A leucine at the start of a helix, with an isoleucine beside it and polar residues around them, marks this site on the dinitrogenase iron-molybdenum cofactor biosynthesis domain-containing protein from Aquificaceae. Every structure and outcome here is computed: a prediction decides each verdict, and nothing is measured at the bench.

Target sequence: MKVFLYDTNLILASRVRSLLSSQGFEISDKEEACAGVVNLESPKGLEVVKELKEKGKKVVGYCGHKNVPLIQKAKELGVDEVIPNSQVVTSLGEILKKLCS

Starting binder, an 85-residue miniprotein: NLEENFEGMSPSEKLIYLILEMIRESGLEGFEEFSNVVIKQIKGEEEDVVEDALEDVLGMNYDERIKLIKRYYEIFLEVKKLENQ

Here is the predicted structure of the unmutated complex.
């Protein structure tokens, strides 16, 4: 199962890539992906959410849970799920399986 | 007495110390920009994320640490490409 990943945070991106690989997901371009996985705090995070939703893709975002304005903006753009950074490794796999089923 | 100083460091300081040692051991010492990005990101990161990453690194052997820092570097290069578009 293929996902698109956008994340400029080296720690989080590395942990997410490791998780995705361990659960049988493959990183792909936006067109081939079933869903997008986006670090909302990355410079183009909200722009990427918008692009993915315009392509009809499911989107899971993650960011710091204190950043309520960013979470609200992502929801306005149609993000399907938002995960706190501290929970992304434990929660992302199940959410993706639900969204890509 | 570096071991005693390490024990007194914050989680962020400990992680930065270990990451910089990993960069040096991996042969990436000529990549000042990479090191500065890593340091900046760790300093701006949530405590829970830093603590989890530190715990991961502390449990890693030498080969695992070298693989980790090389992965960070590959992601760093990908990020640079995105920023130049």
């Amino acid at each position: 199962m293929k996902v698109f990943l956008y994340d400029t945070n080296l720690i989080l991106a590395s942990r997410v890539r490791s998780l995705l690989s361990s659960q049988g997901f493959e990183i792909s371009d936006k067109e081939e992906a079933c869903a997008g996985v986006v670090n909302l705090e990355s410079p183009k995070g909200l722009e990427v959410v918008k692009e993915l939703k315009e392509k009809g893709k499911k989107v899971v975002g993650y960011c710091g849970h204190k950043n309520v304005p960013l979470i609200q903006k992502a929801k306005e753009l149609g993000v399907d799920e938002v995960i706190p950074n501290s929970q992304v490794v434990t929660s992302l796999g199940e959410i993706l399986k639900k969204l890509c089923s | 007495n570096l071991e005693e100083n390490f024990e007194g460091m914050s989680p962020s300081e400990k992680l930065i110390y270990l990451i910089l040692e990993m960069i040096r051991e991996s042969g990436l010492e000529g990549f000042e920009e990479f090191s500065n990005v890593v340091i900046k990101q760790i300093k701006g990161e949530e405590e829970d994320v830093v603590e989890d990453a530190l715990e991961d690194v502390l449990g890693m052997n030498y080969d695992e640490r070298i693989k980790l820092i090389k992965r960070y570097y590959e992601i760093f290069l990908e990020v640079k490409k995105l920023e130049n578009q």

That leucine is the target's Leu10, surrounded by the binder's Phe34, Gln41, Tyr72, Ile75 and Phe76. Each candidate makes a pair of swaps in the working design, the best binder so far, and is compared with it.

Q: With isoleucine in place of Leu15 and glutamine in place of Glu46, is the binder predicted to bind worse than the starting design?

A: Yes, far worse. Glu46, in a binder loop, hydrogen-bonds to the target's Asn85, whereas the neutral glutamine only grazes that residue and Gly64. Binder position 15 also loses its faint touch on the target's Ile11. The missing hydrogen bond is the likelier cause.

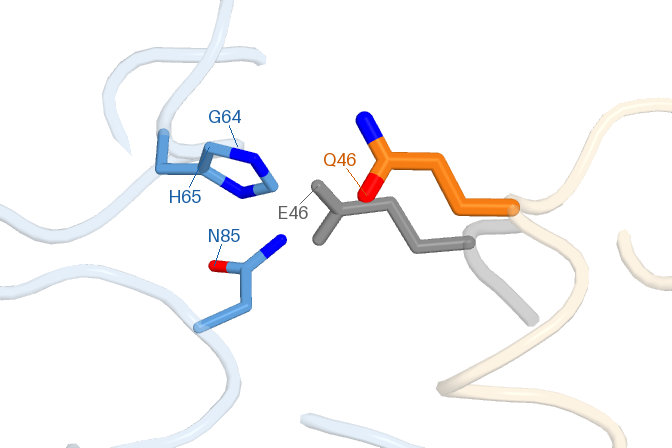
Glutamine in place of Glu46 near the target's Gly64, His65 and Asn85, with the old side chain gray, the new one orange and target residues blue. The close-ups each come from a single predicted structure, whose polar contacts are dashed; the text goes by what most predictions agree on, which may be fewer bonds.

Q: Is predicted binding impaired by asparagine in place of Asp48 and tyrosine in place of Asp52?

A: Yes, impaired. Position 48 still just brushes the target's Ser86, and Tyr52 rests against the target's Arg15, which aspartate hardly reached. Losing negative charge near that arginine may outweigh the added contact.

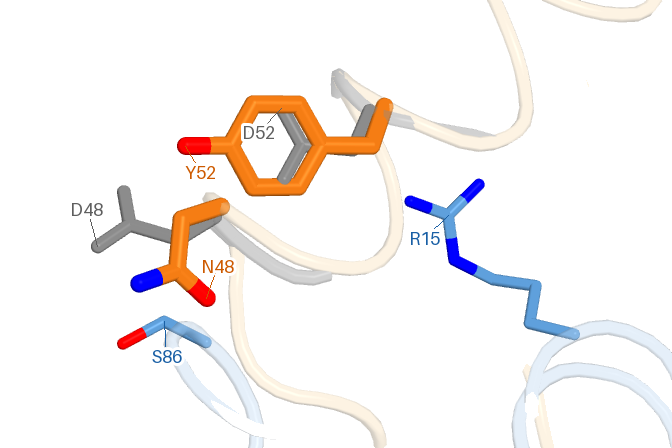
Tyrosine in place of Asp52 and asparagine in place of Asp48, with the target's Arg15 and Ser86.

Q: Is modelled binding diminished with aspartate in place of Ala53 and leucine in place of Ile75?

A: Yes, greatly. Ile75, on the binder's fourth helix, lies against the target's Leu10, Ala13, Ser14 and Arg17. Neither new residue keeps a steady contact, the binder shifts, and its hydrogen bonds to the target's Asn9 and Asn85 disappear. Leucine's different branching could be responsible, as could a charge placed near the target's nonpolar Ile11.

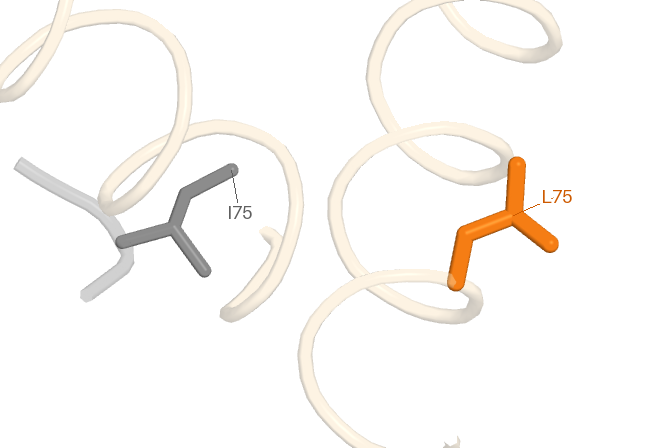
Leucine in place of Ile75, with the old binder laid onto the new pose and no target residue close enough to draw.

Q: What do tyrosine in place of Phe34 and arginine in place of Glu46 do to predicted affinity?

A: They lower it sharply. The candidate cannot be placed on the target with confidence, so its contacts are unknown. Tyrosine adds a hydroxyl to a ring that sat against the target's Leu10, and arginine reverses the charge of the residue bonded to the target's Asn85. Either might be disruptive.

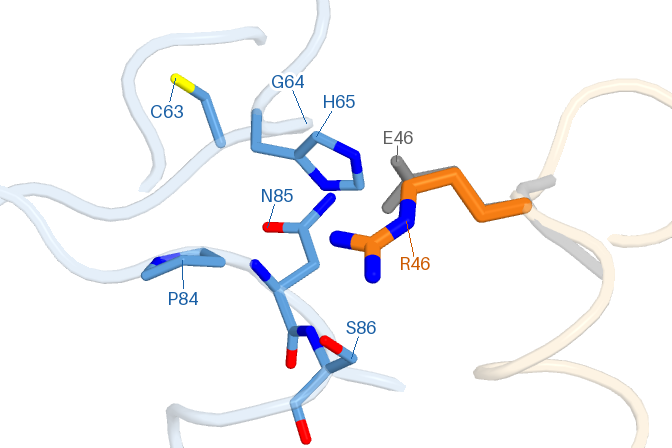
Arginine in place of Glu46, laid onto the earlier pose near the target's Gly64, His65, Asn85 and Ser86.

Q: What is the computed effect on binding of leucine in place of Val38 and asparagine in place of Glu45?

A: Positive. Val38, on the second helix, scarcely reaches the target's Leu10. The longer leucine meets both Leu10 and Ile11, and the binder's Ile42 now settles against Ile11 too. Asn45 keeps the hydrogen bond to the target's Asn9. Fuller hydrophobic packing probably explains the gain, and both swaps enter the working design.

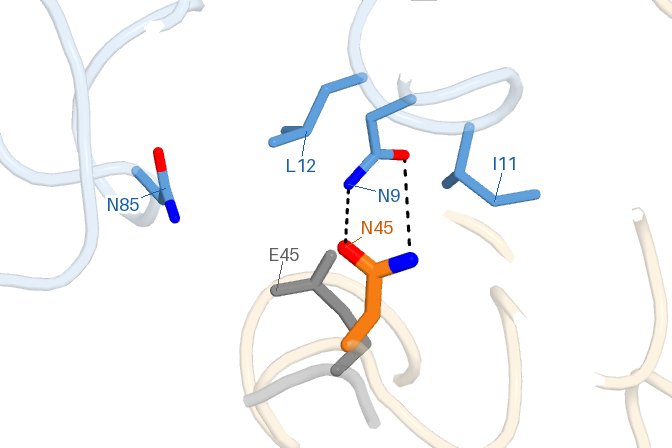
Asparagine in place of Glu45, with the target's Asn9, Ile11, Leu12 and Asn85.

Q: Phenylalanine in place of Leu38 and glutamine in place of Glu46: predicted gain, loss or wash?

A: A large loss. The ring still covers the target's Leu10 and Ile11, but the binder's Gln41 slips off Leu10 and Ile42 off Ile11, while Val49 and Ala53 move onto Ile11. Gln46 again lacks the bond to the target's Asn85, so the ring's bulk cannot be blamed alone.

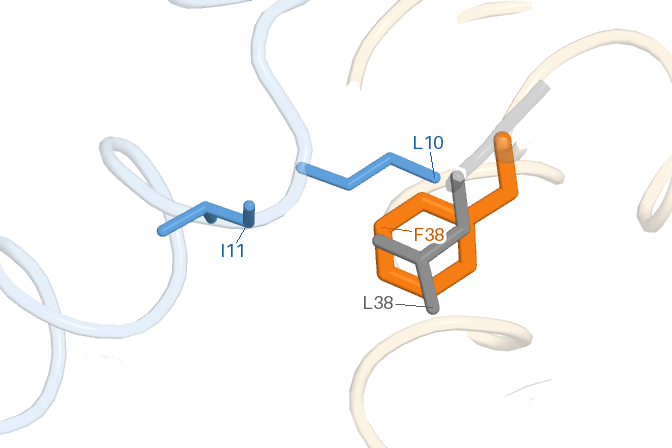
Phenylalanine in place of Leu38, with the target's Leu10 and Ile11.

Q: After leucine in place of Val49 and glycine in place of Asp56, is the binder expected to bind worse than the working design?

A: Yes, it is. On the third helix, position 49 trades contact with the target's Asn85 for Ile11 and Arg15, while keeping Leu12. Glycine removes the salt bridge from Asp56 to that arginine and tends to loosen helices, which plausibly costs more than leucine adds.

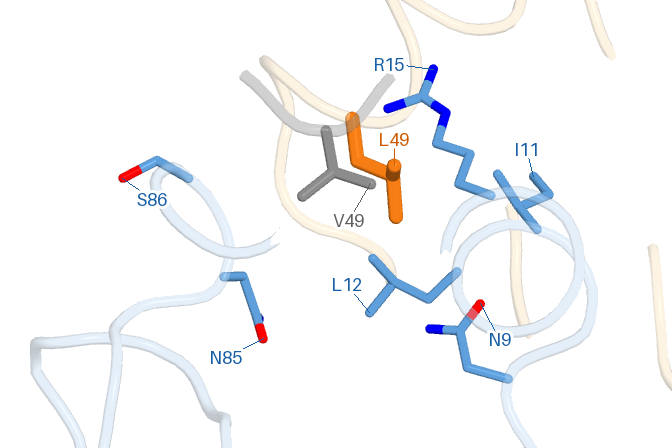
Leucine in place of Val49, with the target's Ile11, Leu12, Arg15 and Asn85.

Q: Do serine in place of Val37 and proline in place of Val79 impair predicted binding?

A: Yes, severely. Serine gives up a light touch on the target's Leu10. Proline hardly reaches the target's Thr8, where valine sat snugly, and the binder's Leu82 leaves the target's Tyr6. Proline lacks the backbone hydrogen that a helix needs, so it may distort the end of the fourth helix.

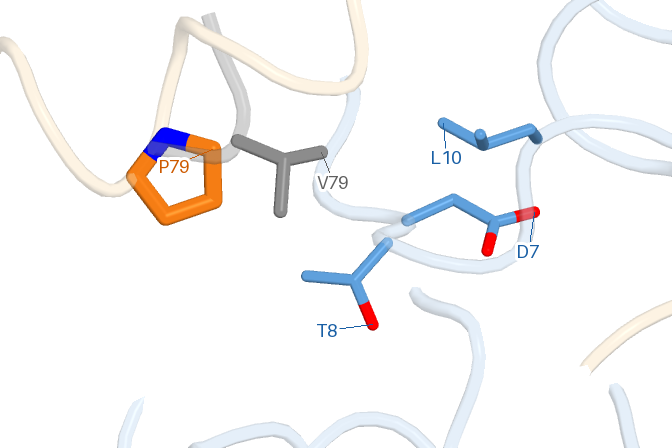
Proline in place of Val79, with the target's Asp7, Thr8 and Leu10.

Q: Is computed binding diminished in the candidate with threonine in place of Gln41 and tyrosine in place of Asp48?

A: Yes, by a wide margin. Gln41 hydrogen-bonds to the target's backbone at Thr8 and Leu10, while the shorter threonine merely leans on Asn9 and Ile11. Tyr48 makes new bonds to the target's backbone at Asn85 and Ser86, but these apparently cannot replace an anchor at the center of the site.

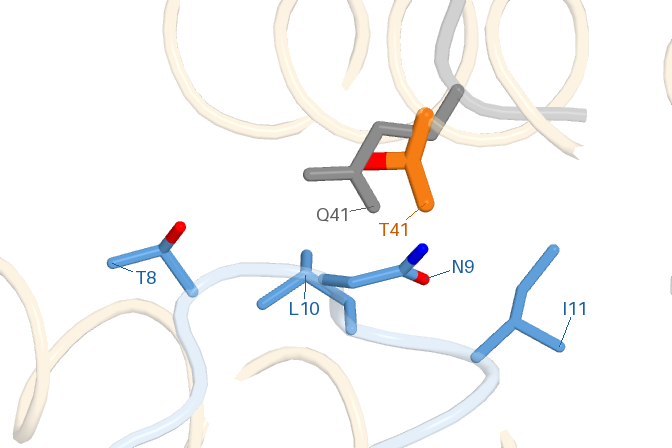
Threonine in place of Gln41, with the target's Thr8, Asn9, Leu10 and Ile11.

Q: What happens to predicted affinity with tyrosine in place of Leu68 and glutamate in place of Ile75?

A: It falls steeply. Position 68 only skims the target's Ser14 either way. Glu75 forms a salt bridge with the target's Arg17 but abandons Leu10, Ala13 and Ser14. An ion pair seems a poor exchange for that nonpolar cover.

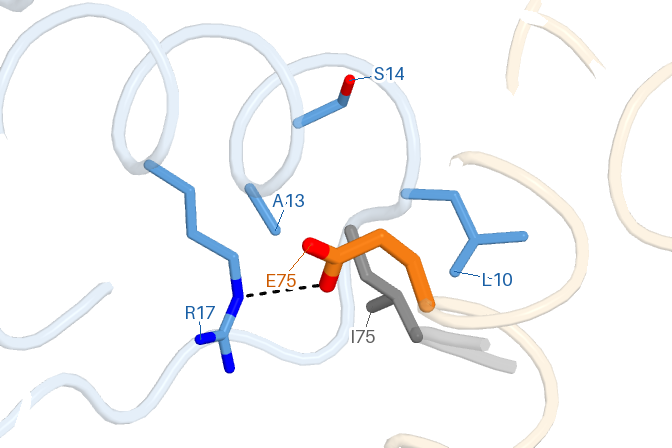
Glutamate in place of Ile75, with the target's Leu10, Ala13, Ser14 and Arg17.

Q: What is the modelled effect on binding of methionine in place of Asn45 and glutamine in place of Glu64?

A: Positive. Methionine gives up the hydrogen bond to the target's Asn9 and lays its flexible, nonpolar chain against Ile11. The neighboring Glu46 gains a bond to the target's His65 backbone, and the binder's Val49 moves from the target's Leu12 to Ser86. Binder position 64 has no steady contact before or after, so methionine is the likelier contributor. Both swaps join the working design.

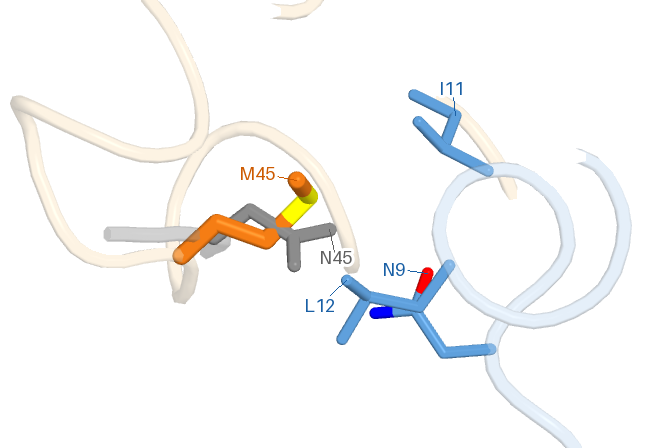
Methionine in place of Asn45, with the target's Asn9, Ile11 and Leu12.

Q: Phenylalanine in place of Ile42 and asparagine in place of Asp48: is a gain, loss or wash predicted?

A: A heavy loss. Position 42 still meets the target's Ile11 and position 48 still grazes its Ser86, but the binder's Glu46 loses its bond to the target's Asn85. The larger ring may displace that loop, though the contacts hardly explain so big a drop.

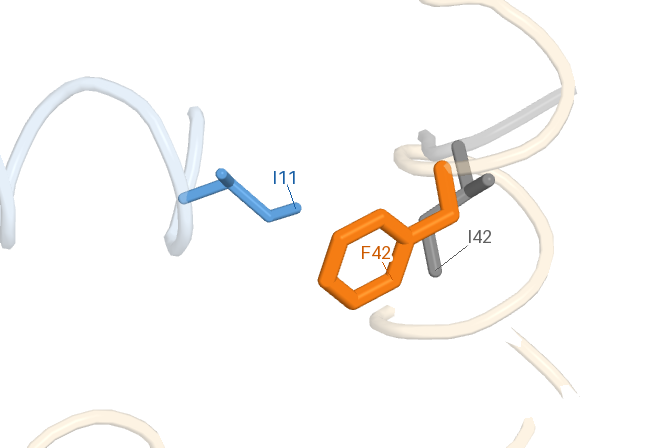
Phenylalanine in place of Ile42, with the target's Ile11.

Q: With isoleucine in place of both Val49 and Val79, is predicted binding worse than the working design's?

A: Yes, worse. The isoleucines keep the valines' target partners, Asn85 and Ser86 for position 49 and Thr8 for position 79. Elsewhere, the binder's Asp52 gains a bond to the target's Arg15, but Glu46 loses the target's His65 backbone and Leu82 loses its Tyr6. The extra bulk may nudge neighbors out of position.

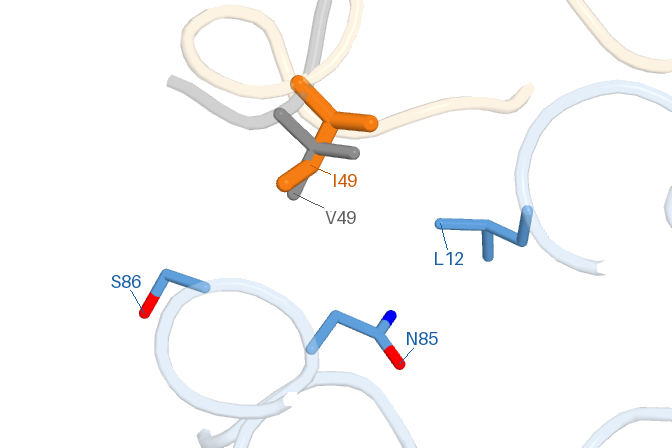
Isoleucine in place of Val49, with the target's Leu12, Asn85 and Ser86.

Q: Is modelled binding impaired by glutamine in place of both Glu46 and Glu78?

A: Yes, impaired. Gln46 holds the target's Asn85 this time but loses the bonds to His65. At position 78, a salt bridge with the target's Arg17 becomes an ordinary hydrogen bond. Shape barely changes, which suggests that charge matters at one or both positions.

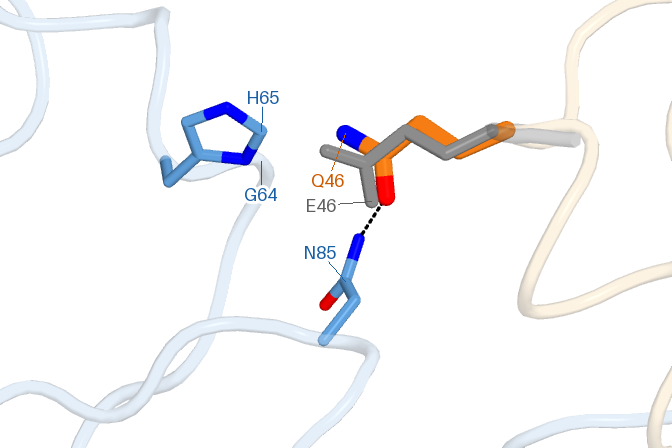
Glutamine in place of Glu46, with the target's Gly64, His65 and Asn85.

Q: Is expected binding diminished by lysine in place of Glu46 and valine in place of Ile75?

A: Yes, drastically. Lysine cannot accept hydrogen bonds as glutamate does, and only brushes the target's Gly64 and His65. The smaller Val75 keeps the target's Leu10 but loses Ala13, Ser14 and Arg17. The binder's Val49 and Tyr72 also shed contacts, so the damage appears to span the interface.

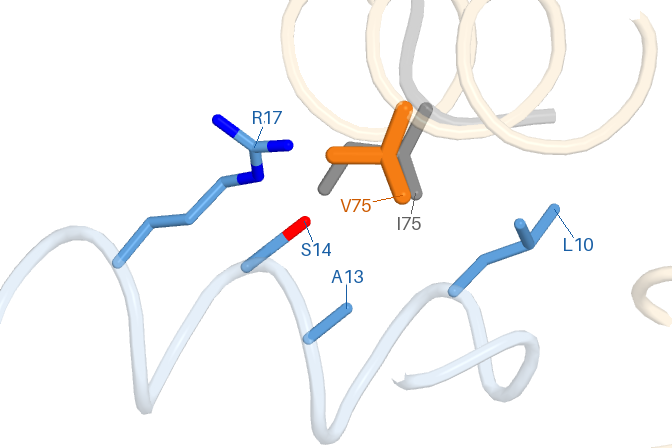
Valine in place of Ile75, with the target's Leu10, Ala13, Ser14 and Arg17.

Q: What do valine in place of Leu38 and asparagine in place of Met45 do to computed affinity?

A: They lower it greatly. Both residues lose the target's Ile11, the binder's Phe34 comes off the target's Leu10, and Glu46 loses the target's His65 backbone. Regaining the bond from position 45 to the target's Asn9 does not compensate, which supports the idea that burying Ile11 matters more.

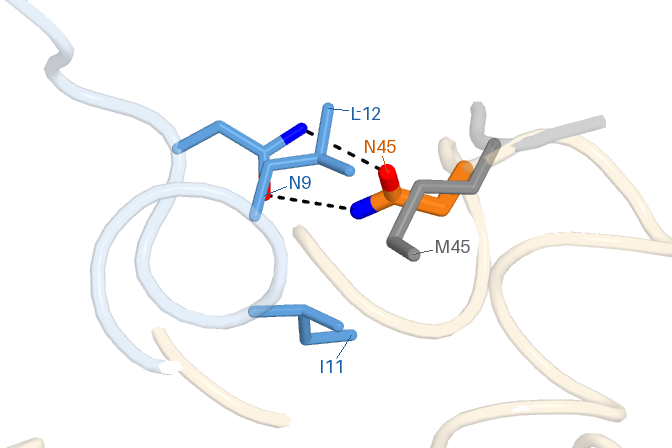
Asparagine in place of Met45, with the target's Asn9, Ile11 and Leu12.

Q: What is the predicted effect on binding of alanine in place of Leu68 and phenylalanine in place of Ile75?

A: Negative. Phe75 keeps the target's Ala13, Ser14 and Arg17 but misses Leu10, and Ala68 has no steady partner. The binder's Arg71 loses contacts with the target's Ser14 and Ser18, and Met45 leaves the target's Ile11. The ring probably fits this spot less closely than isoleucine.

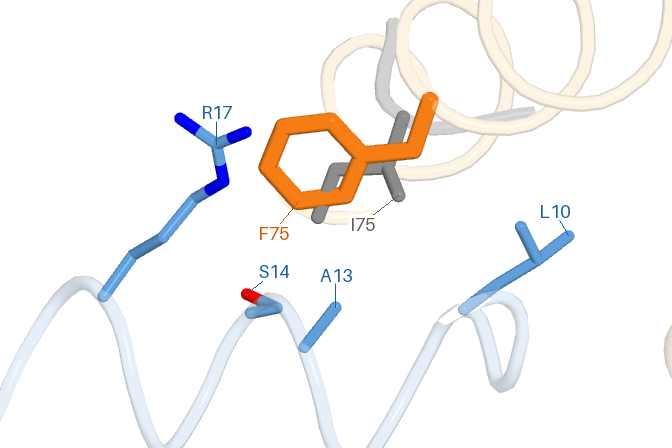
Phenylalanine in place of Ile75, with the target's Leu10, Ala13, Ser14 and Arg17.

The best design overall has leucine in place of Val38, methionine in place of Glu45 and glutamine in place of Glu64. It is predicted to bind far better than the starting design, with a confidently modelled interface.

Final sequence: NLEENFEGMSPSEKLIYLILEMIRESGLEGFEEFSNVLIKQIKGMEEDVVEDALEDVLGMNYDQRIKLIKRYYEIFLEVKKLENQ

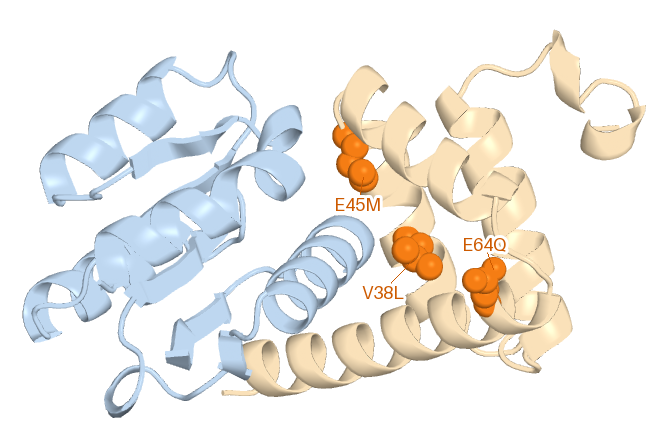
The whole final complex, with the target pale blue, the binder pale orange and the side chains that differ from the start as orange spheres.

Because swaps come in pairs, lessons about single positions remain inferences. The predictions favor close nonpolar cover over the target's Leu10 and Ile11, supplied by the binder's Phe34, Leu38, Ile42, Met45, Tyr72, Ile75 and Phe76. Isoleucine suits position 75, where every replacement tried appears in a losing candidate, and valine is enough at 49 and 79.

Around that core, they favor a long polar side chain, Gln41, reaching the target's backbone at Thr8 and Leu10, and the binder's Arg71 bonding to the target's Ser14 and Ser18. They also favor acidic binder residues: Glu46 for the target's His65 and Asn85, Asp56 for its Arg15 and Glu78 for its Arg17. The changes to avoid, on these predictions, are neutralizing or reversing those charges, putting aromatic rings at 38, 42 or 75, placing proline or glycine in the contact helices, and trading central packing for an extra polar contact.